User: The target is a putative anti-sigma factor antagonist from Ilumatobacter: MREPSGQLDLEIVVRGEIGHPRAELRVAGEFDRLQVGRFDKAATALSEAIEQLTVDLSRTTIIDSAALGSLVRLRHALDRRGCTLRVVVATPFQETVLRVSGLFDFLGVEVGDRP

The starting design is a 72-residue minibinder: SEEEESERNKEQLRRMMRNARKDPDDFADFFSPREFYERLSRYYSALEEKGENRDGITLEDVREAMREALEQ

Predicted starting complex, target first:
Amino acid sequence: MREPSGQLDLEIVVRGEIGHPRAELRVAGEFDRLQVGRFDKAATALSEAIEQLTVDLSRTTIIDSAALGSLVRLRHALDRRGCTLRVVVATPFQETVLRVSGLFDFLGVEVGDRP
Amino acid sequence: SEEEESERNKEQLRRMMRNARKDPDDFADFFSPREFYERLSRYYSALEEKGENRDGITLEDVREAMREALEQ
């Protein structure tokens, strides 16, 4: 059975040592204009209680301009809270998009080797 | 497969161009749809000059995606 195209799937993993809480927001499927509202709500809710948020895009099949805008807004919101942002990508195309858009360093992008 | 990944990348490219044109305010302060296209064109043009390709996207794919976005 294949993962359905056209849907956004968000998985939340909360981690960290005592006093240094962290969370991962794992994104799968299509992260586009129709889905940014769900992403924004989840990321905002997580950011209120953690010192680092990792957004893992490695299973994302579609990312568009609305998704990039959402990540930019998230970075600004996290800065105001003193929460560090990391964004993980896994494909050459995802990396290209973030570098070309000028967002690679701004979003703290890391290229992952997803198992 | 490489062909499936390449087709996904092309679909993502087309959607990014289309959405960037329709909803330019999605990009806060970092770039405009026109700037995004120009940067992407420069990137793939440079790759073609070097004979490199890492994602199956060609410069022609970039140009076609922008053309489609402008036509609405």

What does the site look like?

Model: The target offers hydrophobic side chains, including Leu68, Val72, Phe93 and Val100, alongside polar ones such as Glu30, Asp32, Arg33, Asp64 and Ser65. The binder meets them with two helices and the loop that follows each. All structures and outcomes here are predictions, with no measured affinities behind them. Each variant is compared with the baseline, meaning the best design so far.

User: What does L40E do?

Model: It ranks far lower, so the starting design remains the baseline. Leu40, in the binder's second helix, rests against target Val100, whereas the glutamate variant cannot be placed reliably on the target. A likely reason is the cost of taking a charged group out of water to sit beside a valine.

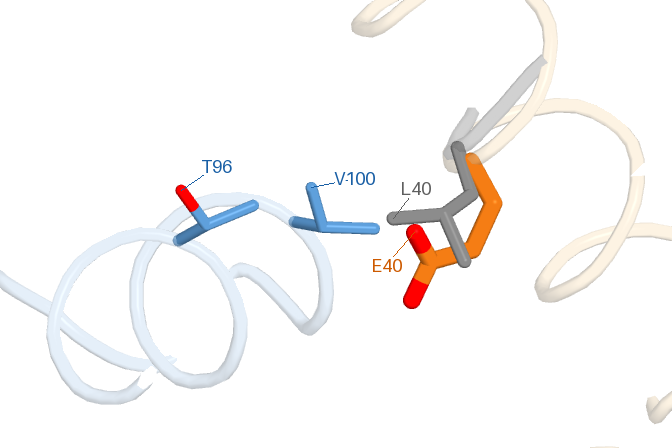
L40E near target Thr96 and Val100, with the old side chain in gray, the new one in orange and target residues in blue. Dashes in these pictures mark polar contacts in a single prediction; only those that persist from model to model count as bonds in the text.

User: And I57K?

Model: This swap also ranks far lower and is dropped. Binder Ile57 lies in the loop after the second helix, against target Phe93. With lysine there, no dependable complex emerges, suggesting that the aromatic ring is better served by a compact hydrophobic neighbour.

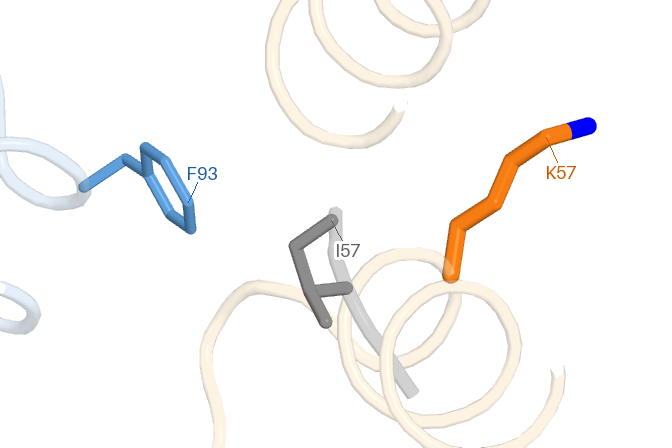
I57K beside target Phe93, with the variant laid onto the earlier design's pose.

User: What about E4S together with Y44R?

Model: The pair falls far below the baseline, and neither swap is kept. Glu4, in the binder's first helix, has no lasting target contact, while Tyr44 in the second leans on target Thr96. The variant's placement is uncertain. Replacing the tyrosine is the more obvious suspect, but the two effects cannot be separated.

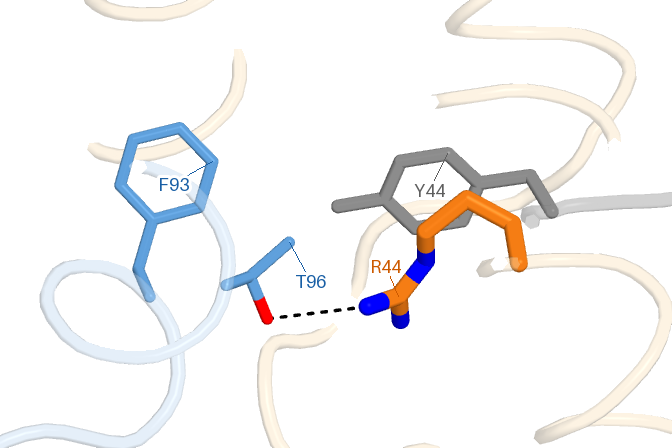
Y44R near target Phe93 and Thr96.

User: How does D23M fare?

Model: It ranks about the same, so Asp23 stays. This residue, in the loop between the binder's helices, forms a salt bridge with target Arg33. Methionine touches target Ser65 instead, and binder Phe27 picks up target Gly69. Meanwhile, binder Gln12, Met16 and Asp26 lose touch with target Ile62, Val97 and Ala66, respectively. The salt bridge appears replaceable here.

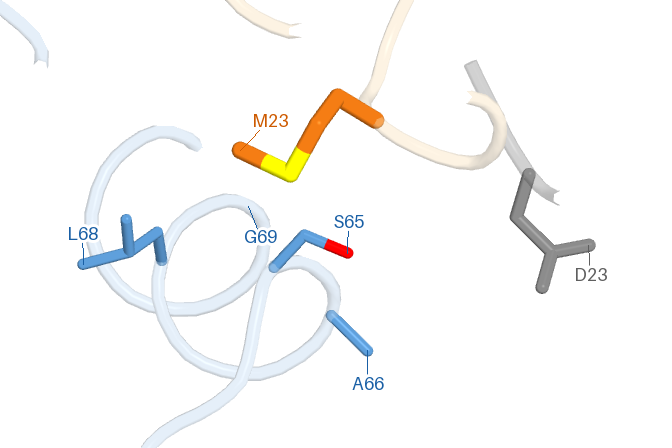
D23M with target Ser65, Ala66, Leu68 and Gly69, the old binder laid onto the new pose.

User: What happens with D55I?

Model: The variant ranks far lower and is set aside. Binder Asp55, in the same loop as Ile57, lies against target Phe93, and the swap leaves no trustworthy bound arrangement. Isoleucine might seem a natural partner for that ring, so the contact doesn't explain the result. Perhaps aspartate helps the loop hold its shape.

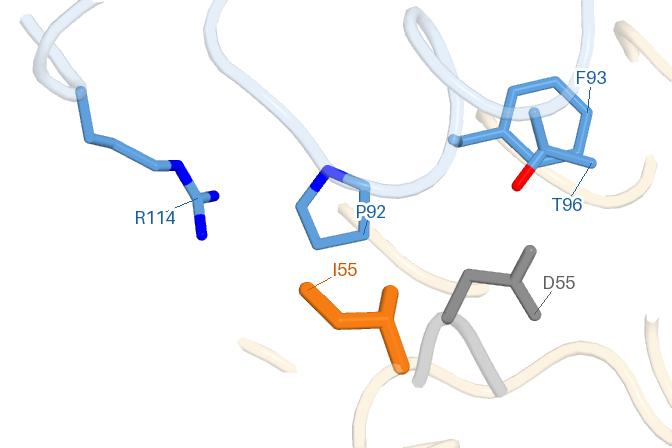
D55I with target Pro92, Phe93, Thr96 and Arg114.

User: And Q12H combined with M17L?

Model: Together they rank higher, and both enter the baseline. In the binder's first helix, Gln12 sits against target Ile62, Ile63 and Phe93 and hydrogen-bonds to the Ile63 backbone. His12 keeps these contacts and adds a hydrogen bond to the backbone of target Thr61. Binder position 17 makes no consistent target contact as either methionine or leucine. The added bond could help, as could leucine's effect on the binder's own fold, but neither swap can take the credit alone.

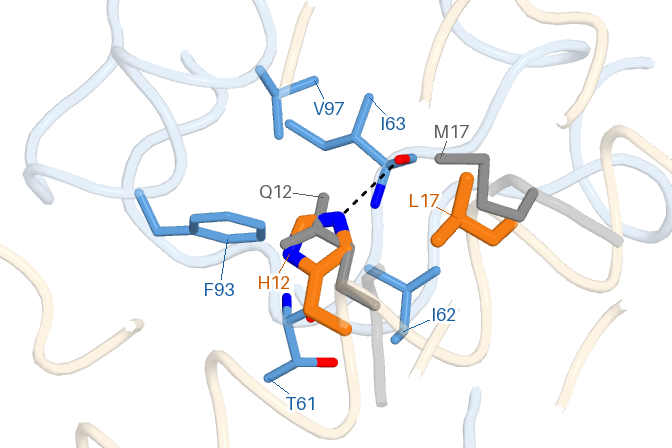
Q12H and M17L with target Thr61, Ile62, Ile63, Phe93 and Val97.

User: What does Y43H do?

Model: It ranks higher and is carried forward. Like the tyrosine it replaces, His43 in the binder's second helix hydrogen-bonds to target Thr96 and nestles against both Thr96 and Val100. A smaller polar ring can evidently fill the same role, though the unchanged contacts don't explain the gain.

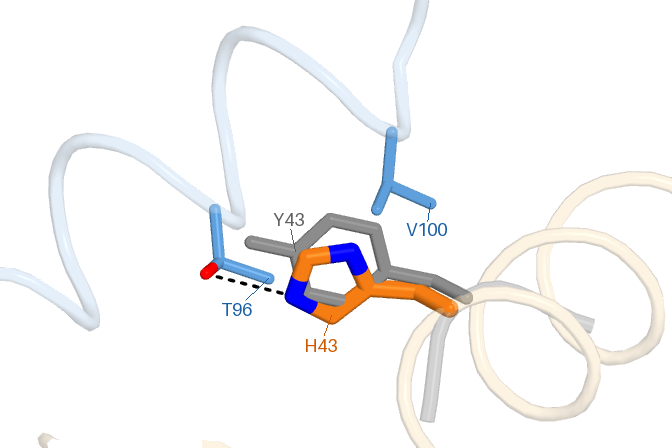
Y43H beside target Thr96 and Val100.

User: How about F36D?

Model: That ranks far lower, so Phe36 is retained. Its ring, on the binder's second helix, covers target Val100 and Ser101. With aspartate, the prediction settles on no convincing complex. A short, charged side chain probably cannot replace that nonpolar cover.

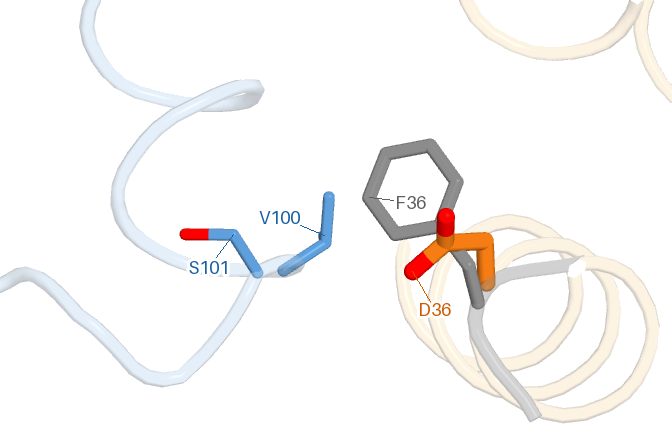
F36D beside target Val100 and Ser101.

User: What comes of N19S?

Model: The variant ranks higher and becomes the baseline. Asn19, in the binder's first helix, touches target Asp64 and hydrogen-bonds to it. Serine stays against Asp64 but bonds to target Ser65 instead, through both side chain and backbone. Binder Met16 also gains contact with Ser65. The shorter side chain may let this stretch of helix settle closer.

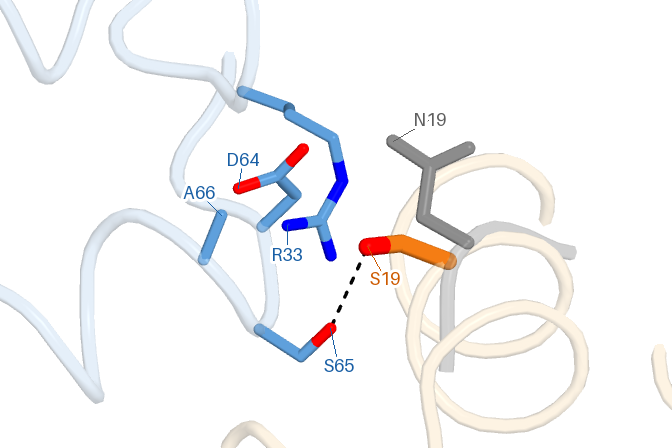
N19S with target Arg33, Asp64, Ser65 and Ala66.

User: What if H12Q puts the glutamine back?

Model: The ranking is essentially unchanged, and His12 stays. Glutamine touches target Thr61, Ile62 and Phe93 without histidine's hydrogen bonds to the target backbone. Binder Met16 gains contact with target Ile63, and binder Ser19 bonds to the backbone of target Ser65. Against that, binder Glu5 loses its salt bridge to target Arg114, and binder Asp55 leaves Phe93. Histidine therefore seems dispensable in this setting, which cautions against crediting it for the earlier paired gain.

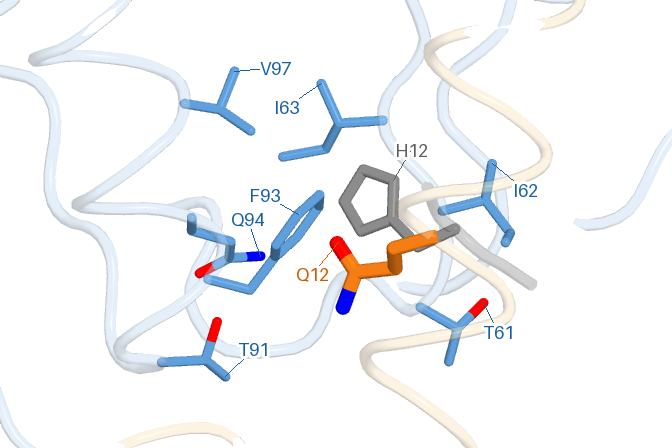
H12Q with target Thr61, Ile62, Ile63, Thr91, Phe93, Gln94 and Val97.

User: And F31I?

Model: This one ranks higher, so Ile31 joins the baseline. Both side chains touch target Ser101 from the loop between the binder's helices. The differences lie elsewhere: binder Phe30 gains contact with target Leu68, while binder Arg54 loses a salt bridge to target Glu95. Possibly the smaller hydrophobic residue gives the neighbouring ring room to fit.

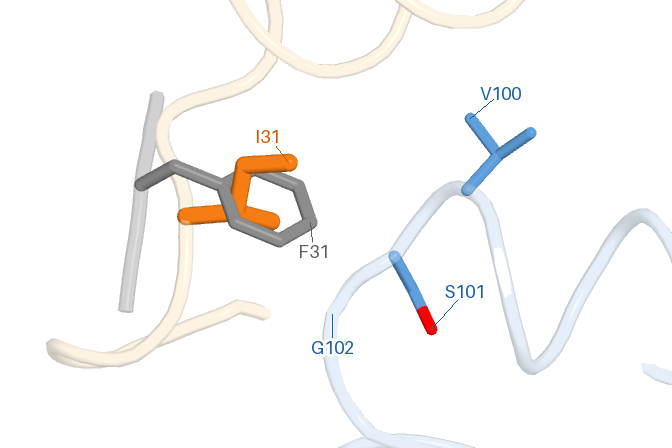
F31I near target Val100, Ser101 and Gly102.

User: Where does D23Y land?

Model: About level with the baseline, which keeps Asp23. Tyrosine still lies against target Arg33 but cannot form the salt bridge, and binder Ala20 loses its backbone hydrogen bond to target Ser65. As with methionine, a negative charge looks optional at this loop position.

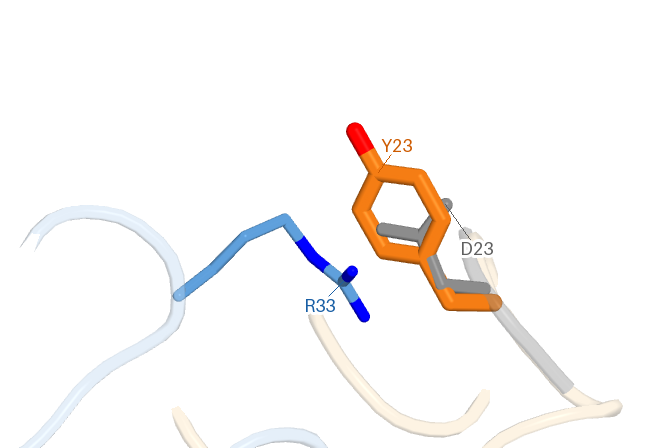
D23Y beside target Arg33.

User: What about S19K?

Model: It ranks lower, and Ser19 stays. Lysine maintains contact with target Asp64 but gives up the hydrogen bonds to target Ser65 and brings a positive charge close to target Arg33. Binder Met16 and Ala20 also lose their Ser65 contacts, and binder Asp23 no longer packs against Arg33. Charge repulsion and extra length may both contribute, consistent with serine outranking asparagine.

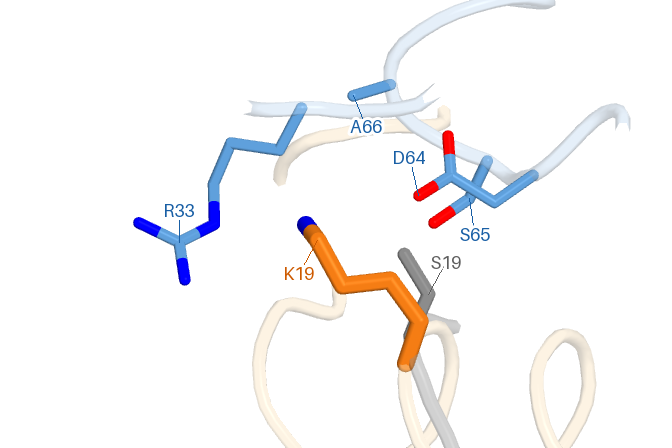
S19K with target Arg33, Asp64, Ser65 and Ala66.

User: How does R15M compare?

Model: The swap ranks lower and is not adopted. From the binder's first helix, Arg15 forms salt bridges with target Glu30 and Asp32 while lying along target Ile62. Methionine preserves only the Ile62 contact. Binder Phe30 also loses target Leu68, although binder Arg54 regains target Glu95 and binder Ser19 bonds to the backbone of target Ser65. The acidic patch appears to favor a positive partner.

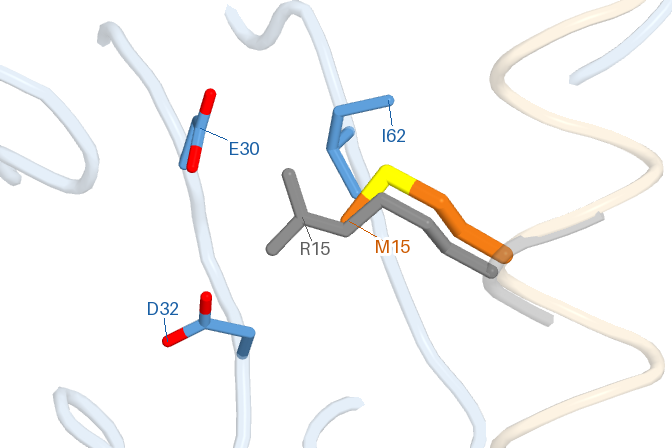
R15M with target Glu30, Asp32 and Ile62.

User: What do L13I and D23E do together?

Model: They rank far lower, leaving the baseline as it is. Binder position 13, in the first helix, still touches target Phe93, and binder Glu23 keeps the salt bridge to target Arg33. Around target Ser65, however, binder Asp26 loses its hydrogen bond and packing, and binder Ser19 loses its backbone bond while gaining a bond to target Asp64. This variant alone cannot show which swap is responsible.

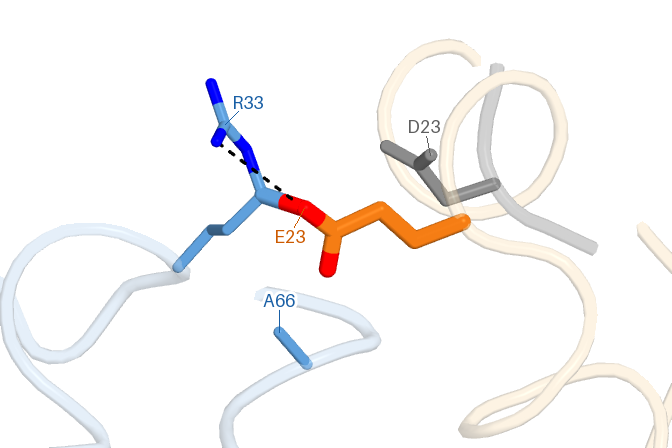
D23E near target Arg33 and Ala66.

User: And L13I by itself?

Model: It too ranks far lower, so Leu13 stays. This swap is thus enough to cause a large drop without D23E. Isoleucine still meets target Phe93, but binder Ser19 again loses its backbone bond to target Ser65, this time gaining a bond to target Arg33. Isoleucine branches closer to the backbone than leucine and suits helices less well, so it may shift how the first helix sits.

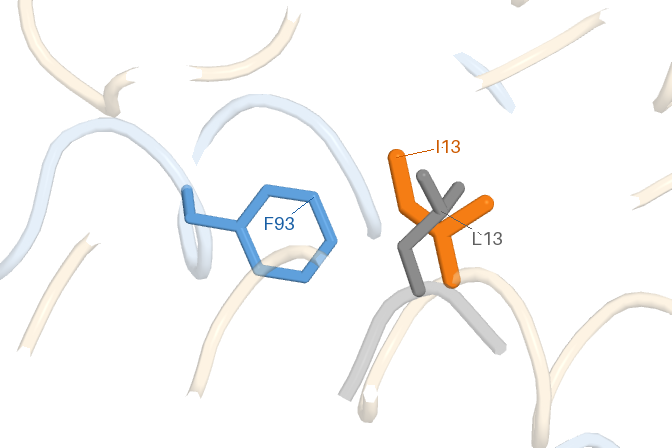
L13I beside target Phe93.

User: What does E11N change?

Model: The ranking holds about steady, and Glu11 remains. In the binder's first helix, glutamate has no persistent target contact, and asparagine only grazes target Ile62. Binder Ser19 gains a bond to the backbone of target Ser65, to no clear benefit. Position 11 seems peripheral.

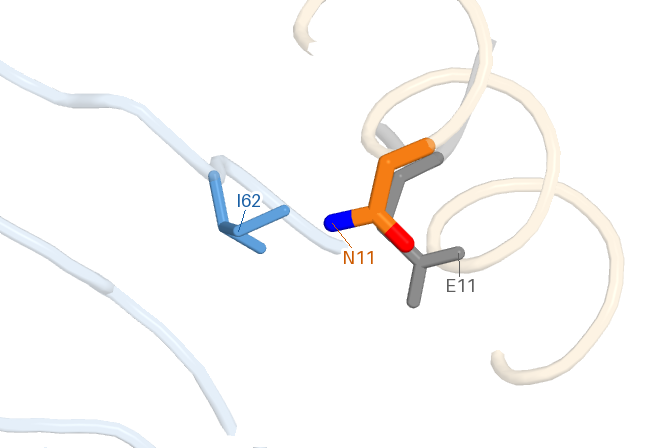
E11N near target Ile62.

User: How does F36Q fare?

Model: It ranks far lower and is discarded. Where binder Phe36 covers target Val100 and Ser101, glutamine merely brushes Val100. Binder Met16 also loses contact with target Asp64, Ser65 and Leu68, so the effect reaches the other helix. Since neutral glutamate and charged aspartate both fare badly, losing the large hydrophobic ring is the likely common cause.

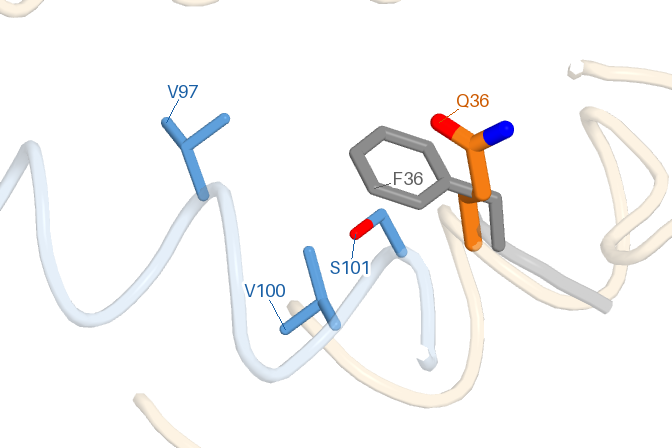
F36Q with target Val97, Val100 and Ser101.

User: Which design is best overall?

Model: The one carrying Q12H, M17L, N19S, F31I and Y43H ranks far higher than the start, and its interface is predicted with confidence. Its sequence is: SEEEESERNKEHLRRMLRSARKDPDDFADFISPREFYERLSRHYSALEEKGENRDGITLEDVREAMREALEQ

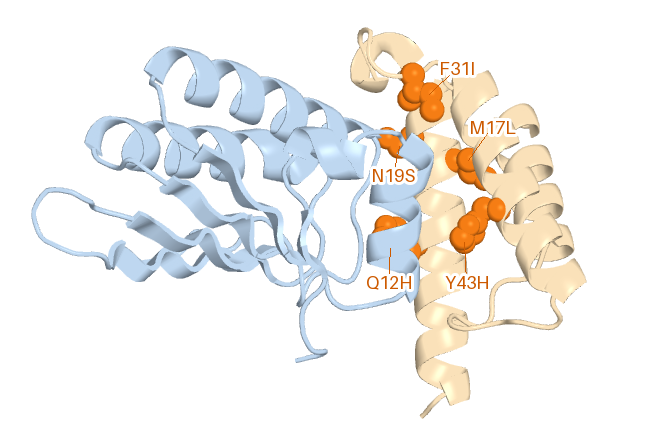
The whole final complex, with the target in pale blue, the binder in pale orange and side chains that differ from the start as orange spheres.

User: What does this target want from a binder?

Model: The predictions favor hydrophobic cover around target Val100 and Ser101, supplied by binder Phe36, Leu40 and Ile31, with binder His43 hydrogen-bonding to target Thr96 nearby. Around target Phe93, they favor binder Leu13 and Ile57, along with aspartate over isoleucine at binder position 55. Bigger is not always better, since smaller side chains rank higher at binder positions 31 and 43.

On the polar side, they favor a positive residue at binder position 15, facing target Glu30 and Asp32, and a small hydrogen-bonding residue at binder position 19, beside target Ser65. Binder positions 11, 12 and 23 tolerate the single swaps tried there.

The changes to avoid in the binder, according to these predictions, are polar replacements for Phe36, charges like those of L40E and I57K, lysine at position 19 near target Arg33, and isoleucine at position 13, however conservative that swap looks.